Side-chain substitutions in a minibinder against N-acylglucosamine 2-epimerase

A tryptophan, with its broad indole ring, is the most distinctive residue of this site on N-acylglucosamine 2-epimerase from Callorhinchus milii. The binder is a helical miniprotein of 63 residues. All structures are modelled, and each verdict on binding is a prediction from the computed interface, not a measurement.

Target sequence: CVSHRGFFTCLSQDGSCYDDLKYIWLQGRQVWTYCHLYRNVERFHTPEILNAAIKGGAFLLSHARVSPGSRKCAFVVRRGGAAVKVQRSMFSECFYVLAMDELWRVTGEERYKVRERD

Starting binder: MSFEELMKKMKKFADENDVDKMHAVFDQYLEENGGYISFKELIPVLKVFLEFEVKVILAKFDN

This is the structural model for those sequences.
Amino acid sequence: CVSHRGFFTCLSQDGSCYDDLKYIWLQGRQVWTYCHLYRNVERFHTPEILNAAIKGGAFLLSHARVSPGSRKCAFVVRRGGAAVKVQRSMFSECFYVLAMDELWRVTGEERYKVRERD
Amino acid sequence: MSFEELMKKMKKFADENDVDKMHAVFDQYLEENGGYISFKELIPVLKVFLEFEVKVILAKFDN
Repeated sequence: CVSHRGFFTCLSQDGSCYDDLKYIWLQGRQVWTYCHLYRNVERFHTPEILNAAIKGGAFLLSHARVSPGSRKCAFVVRRGGAAVKVQRSMFSECFYVLAMDELWRVTGEERYKVRERD
Repeated sequence: MSFEELMKKMKKFADENDVDKMHAVFDQYLEENGGYISFKELIPVLKVFLEFEVKVILAKFDN
């Protein structure tokens, strides 16, 4: 109950409480979900869902990485992008990649293409 | 258990709508590997969980 409410509440609720703090892994998950629904579910194939995904993607491109060229992402940032916390776990990085991959599939735009280390 | 076997079992349990077994087999993999999973392994694991969650949500709308 608590884990489900806390986890999905952060993603699905009005962001008034969460608009000042943006958890990178949750942002990535939200973008992934909107893209997946847009691609696979007719009732969600709407400009509103696509625009929300693109706006989330733009935020991630601009602010998720702790520095230019780094694969490391912040755990949480402020609404304007300032990093608040960075963690050792790789969940932010994983959800960032999942979100970008879905954005690439939805839009075809090269800016979302993530090069994986070989 | 190998990573390939983990993925096969997780997808099987997802098809069976058995989220408890999905978590259990993932936990077993972690325990066998000292709590370790690589970045390259975690991405596809998370994708299975995310796709399952969406499938469950969509099944509720398809009544």

The tryptophan is the target's W32, and the binder meets the site with its third helix. Binder F39, L42, I43 and L46 cover a largely nonpolar patch formed by target M90, F91, C94, F95, V97 and L98. Binder L50, E51 and V54 surround W32, while L58 and F61 reach the loop bearing target V41, R43 and F44. Binder E53 and D62 form salt bridges with target R29 and R43, respectively. Every substitution below is in the binder, and each variant is built from and compared with the running best, initially the starting design.

1. Looking at I43Y with L50W, the predicted binding verdict is strongly unfavorable. In the running best, I43 lies against target C94, V97 and L98, and L50 against R29, W32 and F95. The variant cannot be placed reliably, so its contacts are unknown. Two large aromatic rings may crowd the interface, though neither can be blamed individually.

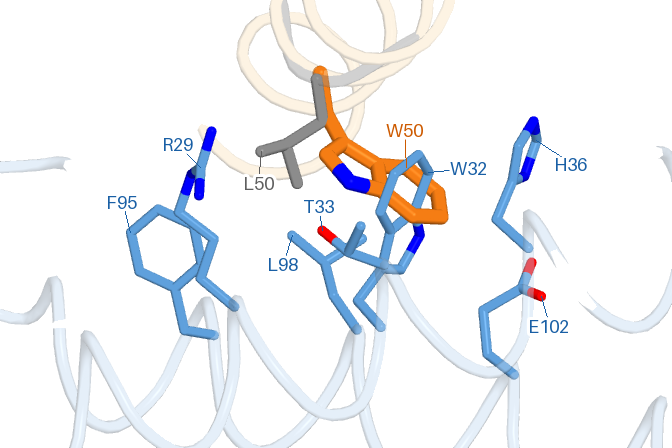
L50W, laid onto the earlier design's pose near target R29, W32 and F95, with the old side chain gray, the new one orange and target residues blue. Only one of the repeated predictions is pictured each time, with dashes for its possible hydrogen bonds; a bond that most other predictions lack is treated as absent in the text.

2. The model suggests that K40A, L42D and I43L leave affinity far lower than before. K40 had hydrogen-bonded to the backbone of target R117, L42 had touched M90, F91 and C94, and I43 had sat beside C94. No dependable pose emerges. Burying aspartate on a nonpolar patch is a plausible cost, because a charge must shed water without finding a partner, but the other substitutions may contribute.

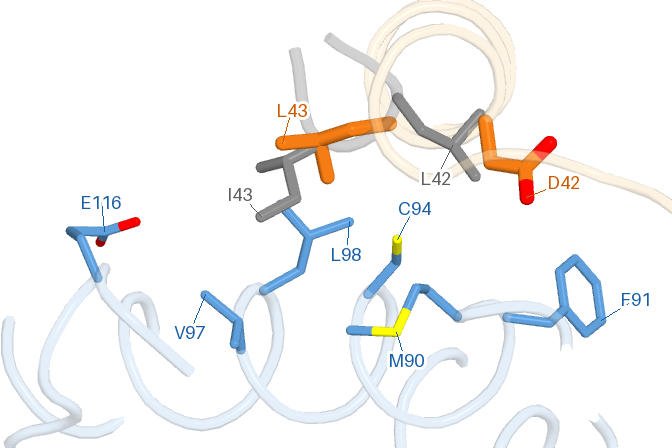
I43L and L42D with target M90, F91, C94, V97 and L98.

3. For L50Y, E53M and V54Y, predicted binding goes down sharply. L50 and V54 had flanked target W32, and E53 had paired with R29. The variant's placement is uncertain. Methionine cannot keep the salt bridge, and two tyrosines may be too bulky beside the indole.

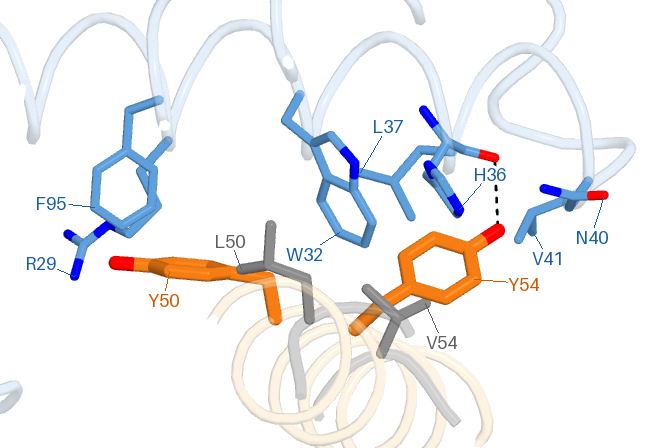
L50Y and V54Y with target R29, W32, H36 and F95.

4. Under L50A, predicted affinity goes down. Here the change at position 50 stands alone, and the model again settles on no reliable pose. Alanine's methyl group probably cannot fill the space that leucine occupies among target R29, W32 and F95.

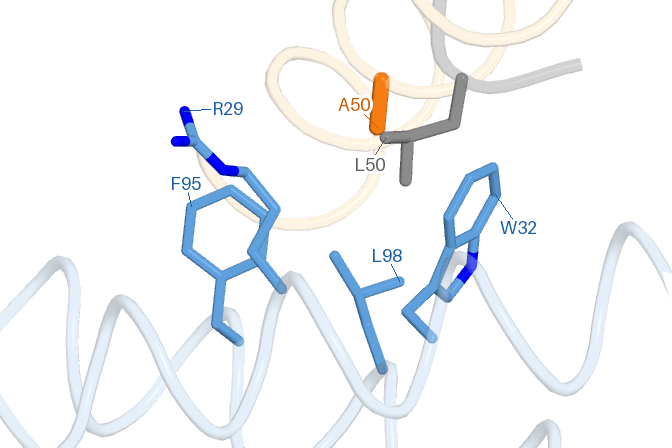
L50A with target R29, W32, F95 and L98.

5. Once F61Y is made, the binder is expected to grip about as tightly as the running best does. F61 rests against target R43 and makes a backbone hydrogen bond to it, whereas Y61 touches F44. This end of the helix seems able to trade partners at little cost. The starting design remains the running best.

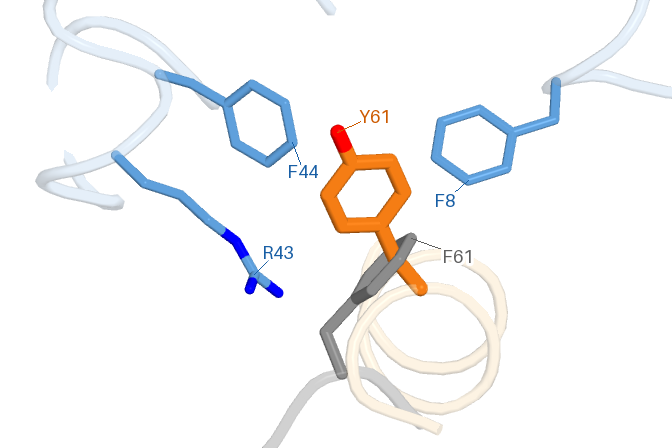
F61Y with target F8, R43 and F44.

6. In comparison to the running best, the binder carrying F39L shows a predicted loss of affinity. F39 spreads across target M90, E93, C94 and V97, while the leucine variant has no trustworthy pose. Since leucine is also hydrophobic, the ring's size and flat shape probably matter here.

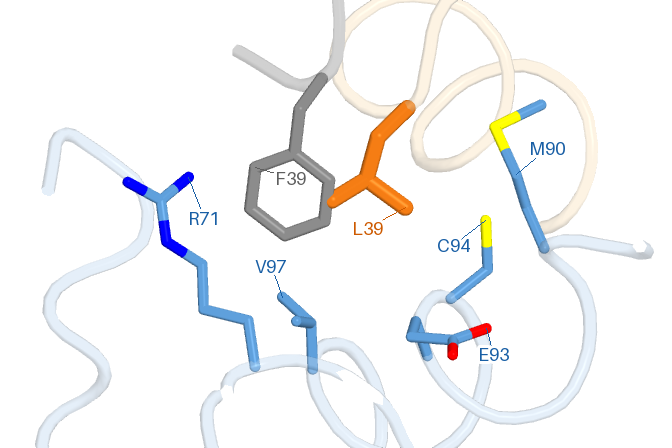
F39L with target M90, E93, C94 and V97.

7. For L46I, the computed verdict is favorable. Isoleucine keeps leucine's contacts with target F91, C94 and F95 and also reaches L98. The two side chains are isomers, so the gain probably comes from shape: branching nearer the backbone appears to suit this patch. L46I is carried forward.

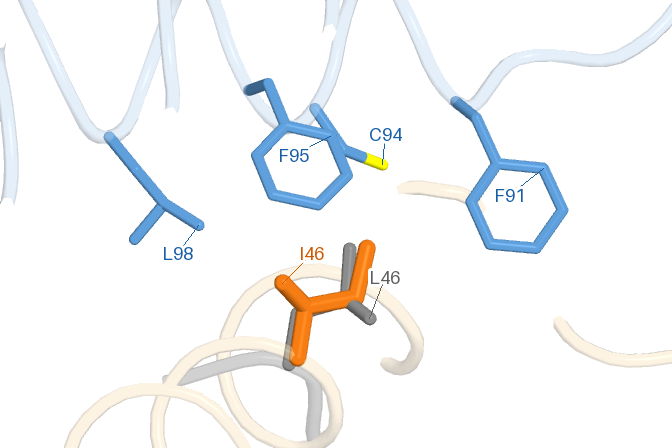
L46I with target F91, C94, F95 and L98.

8. The model suggests that V54K with F61L leaves affinity much lower than before. V54 had touched target W32 and H36, and F61, in the model of the current running best, touches F44. The variant finds no convincing placement. A long, charged lysine may fit poorly where compact valine meets two rings, although this pair does not separate the effects.

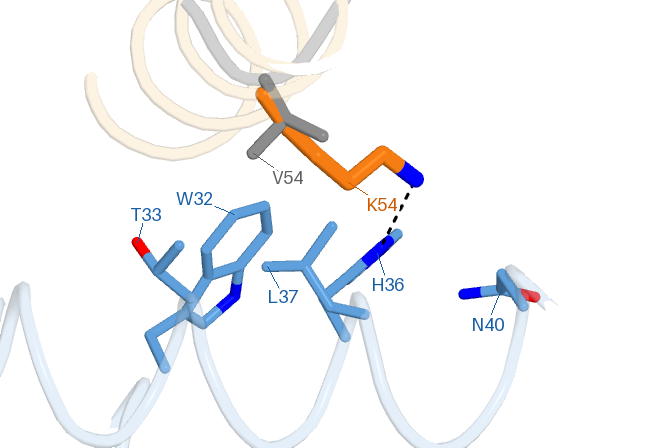
V54K with target W32, T33, H36 and L37.

9. With I43V and I57M, predicted binding goes up. The smaller V43 retains target C94 and L98 but gives up V97. I57 had no consistent partner, whereas flexible M57 reaches target L37. Either an easier fit at 43 or the longer reach at 57 could explain the gain, and both are carried forward.

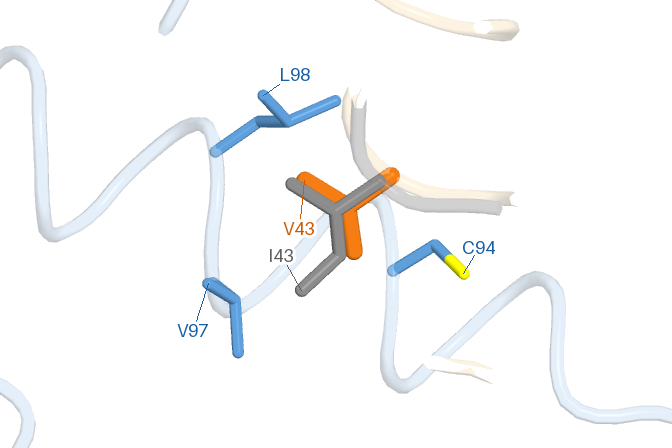
I43V with target C94, V97 and L98.

10. Under K47I and D62T, modelled affinity falls. I47 touches target L98 as lysine did, without placing a positive charge near R105. T62, however, loses aspartate's salt bridge to target R43 and finds no replacement. The lost charge pair is a reasonable suspect, but it is not tested alone.

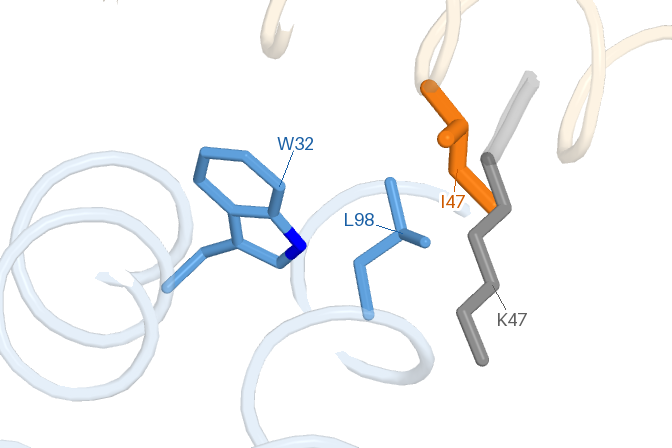
K47I with target W32 and L98.

11. Once I46A is made, the binder is predicted to hold the target more loosely than the running best does. Alanine loses target F91, C94, F95 and L98 and touches F8 instead. Binder F26 also meets F8, and E53 leaves its salt bridge with target R29 to touch L11. Such widespread changes suggest that the binder shifts without a substantial side chain at 46.

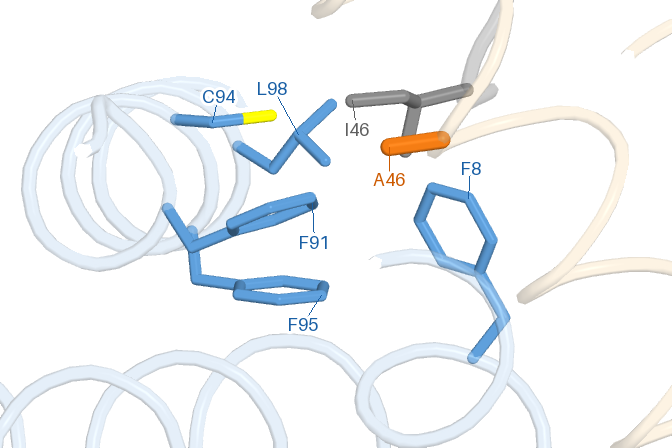
I46A with target F8, F91, C94, F95 and L98.

12. Compared with the running best, the binder carrying F39Q, I46M and L50M shows a large predicted loss of affinity. Q39 keeps target M90 and C94 but loses E93 and V97. M46 retains all of isoleucine's partners, M50 exchanges R29 for L98, and binder E51 gains target H36. Touching similar residues need not mean fitting equally well: losing the ring and immobilizing two flexible methionines may both be costly.

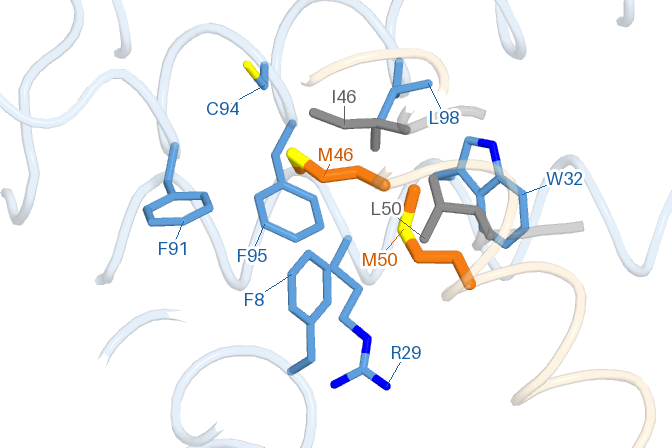
I46M and L50M with target W32, F91, C94, F95 and L98.

13. Looking at F26R, the predicted verdict is favorable. Position 26 lies in the binder's second helix, and neither side chain makes a lasting contact with the target, so the contacts do not explain the gain. F26R joins the running best.

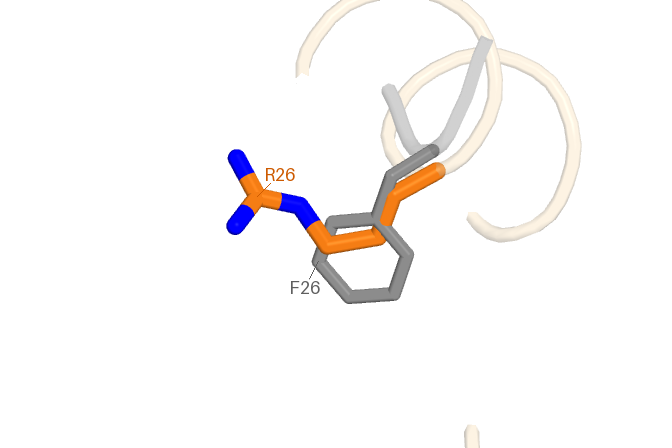
F26R, with no target residue close enough to be drawn.

14. The model suggests that L58D leaves affinity lower than before. Leucine lies against target L37 and F44, while aspartate touches V41 and forms a salt bridge with R43. The new charge pair apparently does not repay the lost hydrophobic contact.

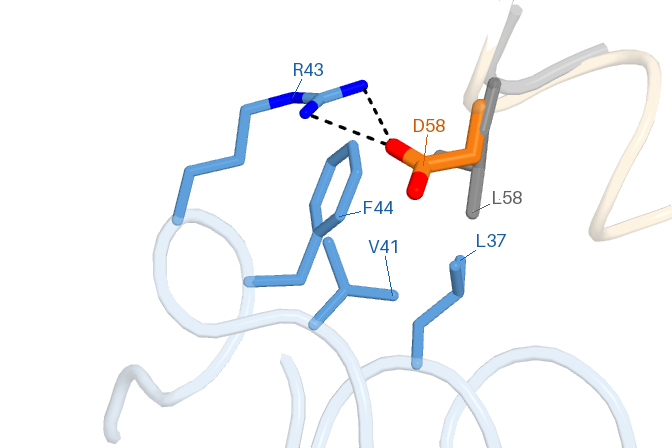
L58D with target L37, V41, R43 and F44.

15. For V43M with I46L, predicted binding goes down. M43 adds target V97 to valine's partners, C94 and L98. L46 loses L98, as does binder K47. The result agrees with the earlier preference for isoleucine at 46, although the longer methionine may also disturb the fit.

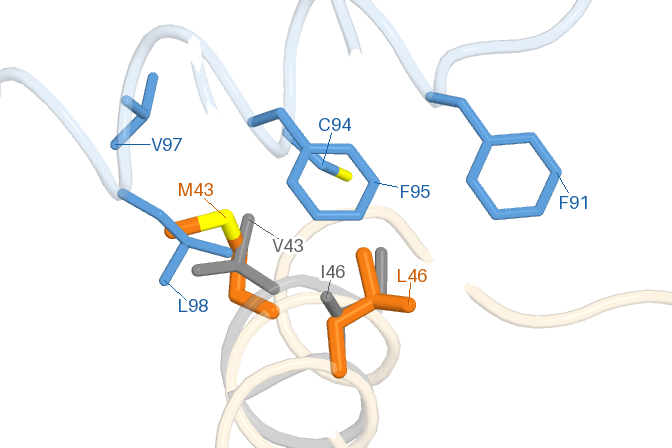
I46L and V43M with target F91, C94, F95, V97 and L98.

16. Under F39E, L50A and M57E, computed affinity drops steeply. E39 forms a salt bridge with target R71, but of the ring's partners it keeps only M90. A50 retains W32 and loses R29 and F95. M57, now modelled against target F7, gives way to a glutamate touching F7 and F8, and binder L58 gains V41. These additions probably cannot offset the lost nonpolar surface at 39 and 50, where single substitutions have already fared poorly.

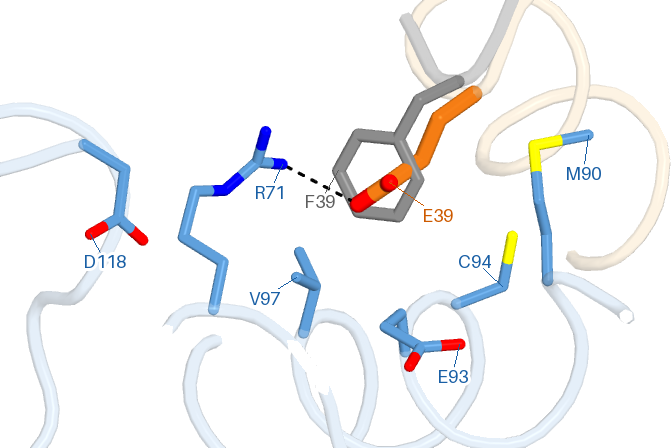
F39E with target R71, M90, E93, C94 and V97.

17. Once K47R is made, the predicted grip is about as tight as that of the running best. Arginine keeps the contact with target L98, the close approach of like charges at R105 disappears, and binder K40 gains a salt bridge with target E116. These changes bring no clear advantage, and K47 stays.

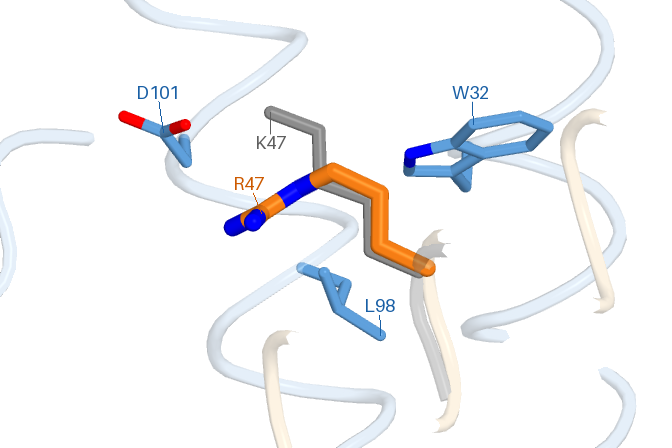
K47R with target W32, L98 and D101.

18. In comparison to the running best, the binder carrying K47Q shows essentially no change in predicted affinity. Neutral glutamine also touches target L98 and removes the charge near R105. That repulsion therefore seems minor, and K47 again stays.

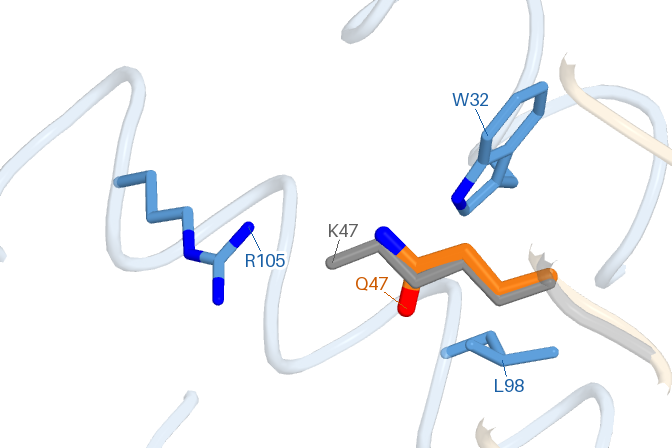
K47Q with target W32, L98 and R105.

19. For E51L, E53N and F61L, the computed verdict is favorable. L51 offers target W32 a nonpolar neighbor, though it loses glutamate's contact with H36. N53 gives up the R29 salt bridge, and L61 touches F44 where F61 had most recently been modelled against F7. Binder L58 exchanges target L37 for V41, and K47 no longer sits close to R105. Better hydrophobic fit may outweigh the lost bridge, but no single substitution can take the credit. F61L also appeared in variant 8, which points to V54K as the likelier problem there. All three are carried forward.

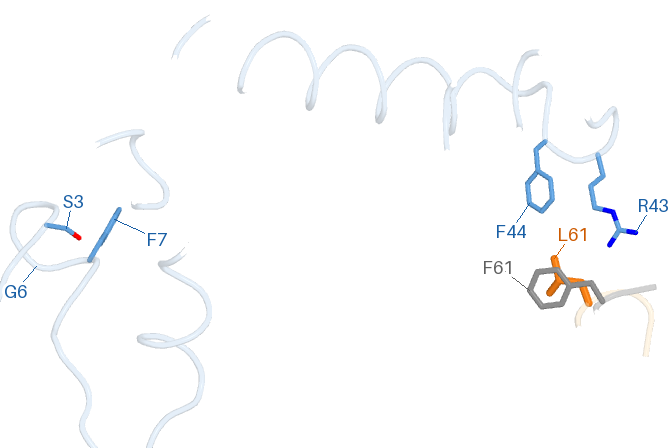
F61L with target F7, R43 and F44.

Variant 19 is the overall best. It carries F26R, I43V, L46I, E51L, E53N, I57M and F61L, has a confidently modelled interface, and is predicted to bind far better than the starting design.

Final binder: MSFEELMKKMKKFADENDVDKMHAVRDQYLEENGGYISFKELVPVIKVFLLFNVKVMLAKLDN

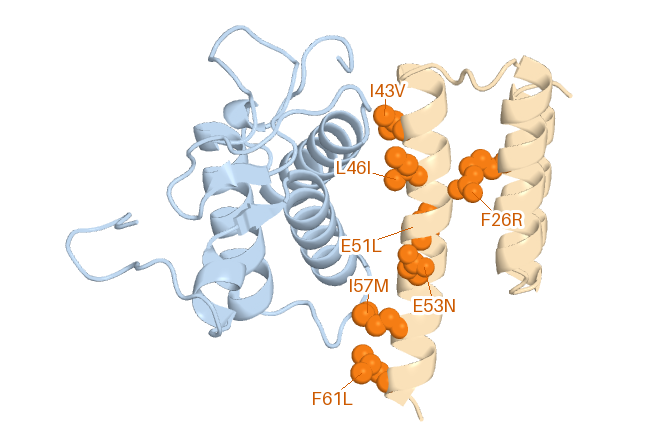
The final complex, with the target pale blue, the binder pale orange and the side chains that differ from the start as orange spheres.

For this target, the predictions favor a continuous nonpolar stripe along the binder's third helix. On the patch around target C94, they favor phenylalanine at binder position 39 and isoleucine at 46, with leucine retained at 42 and valine accepted at 43. Around target W32, the best design has leucine at 50 and 51 and compact valine at 54. Toward target L37 and F44, it has methionine at 57 and leucine at 58 and 61, followed by D62 paired with R43. Positions 47 and 61 tolerate some variety, the salt bridge to R29 appears dispensable, and arginine is favored at 26 without a direct contact.

The predictions argue against shrinking 39, 46 or 50, and against replacing the leucine at 58 with an acidic side chain, even for a salt bridge. Less certainly, because the evidence comes from combined substitutions, they also disfavor large aromatics at 43, 50 and 54 and charges at 39, 42 and 54.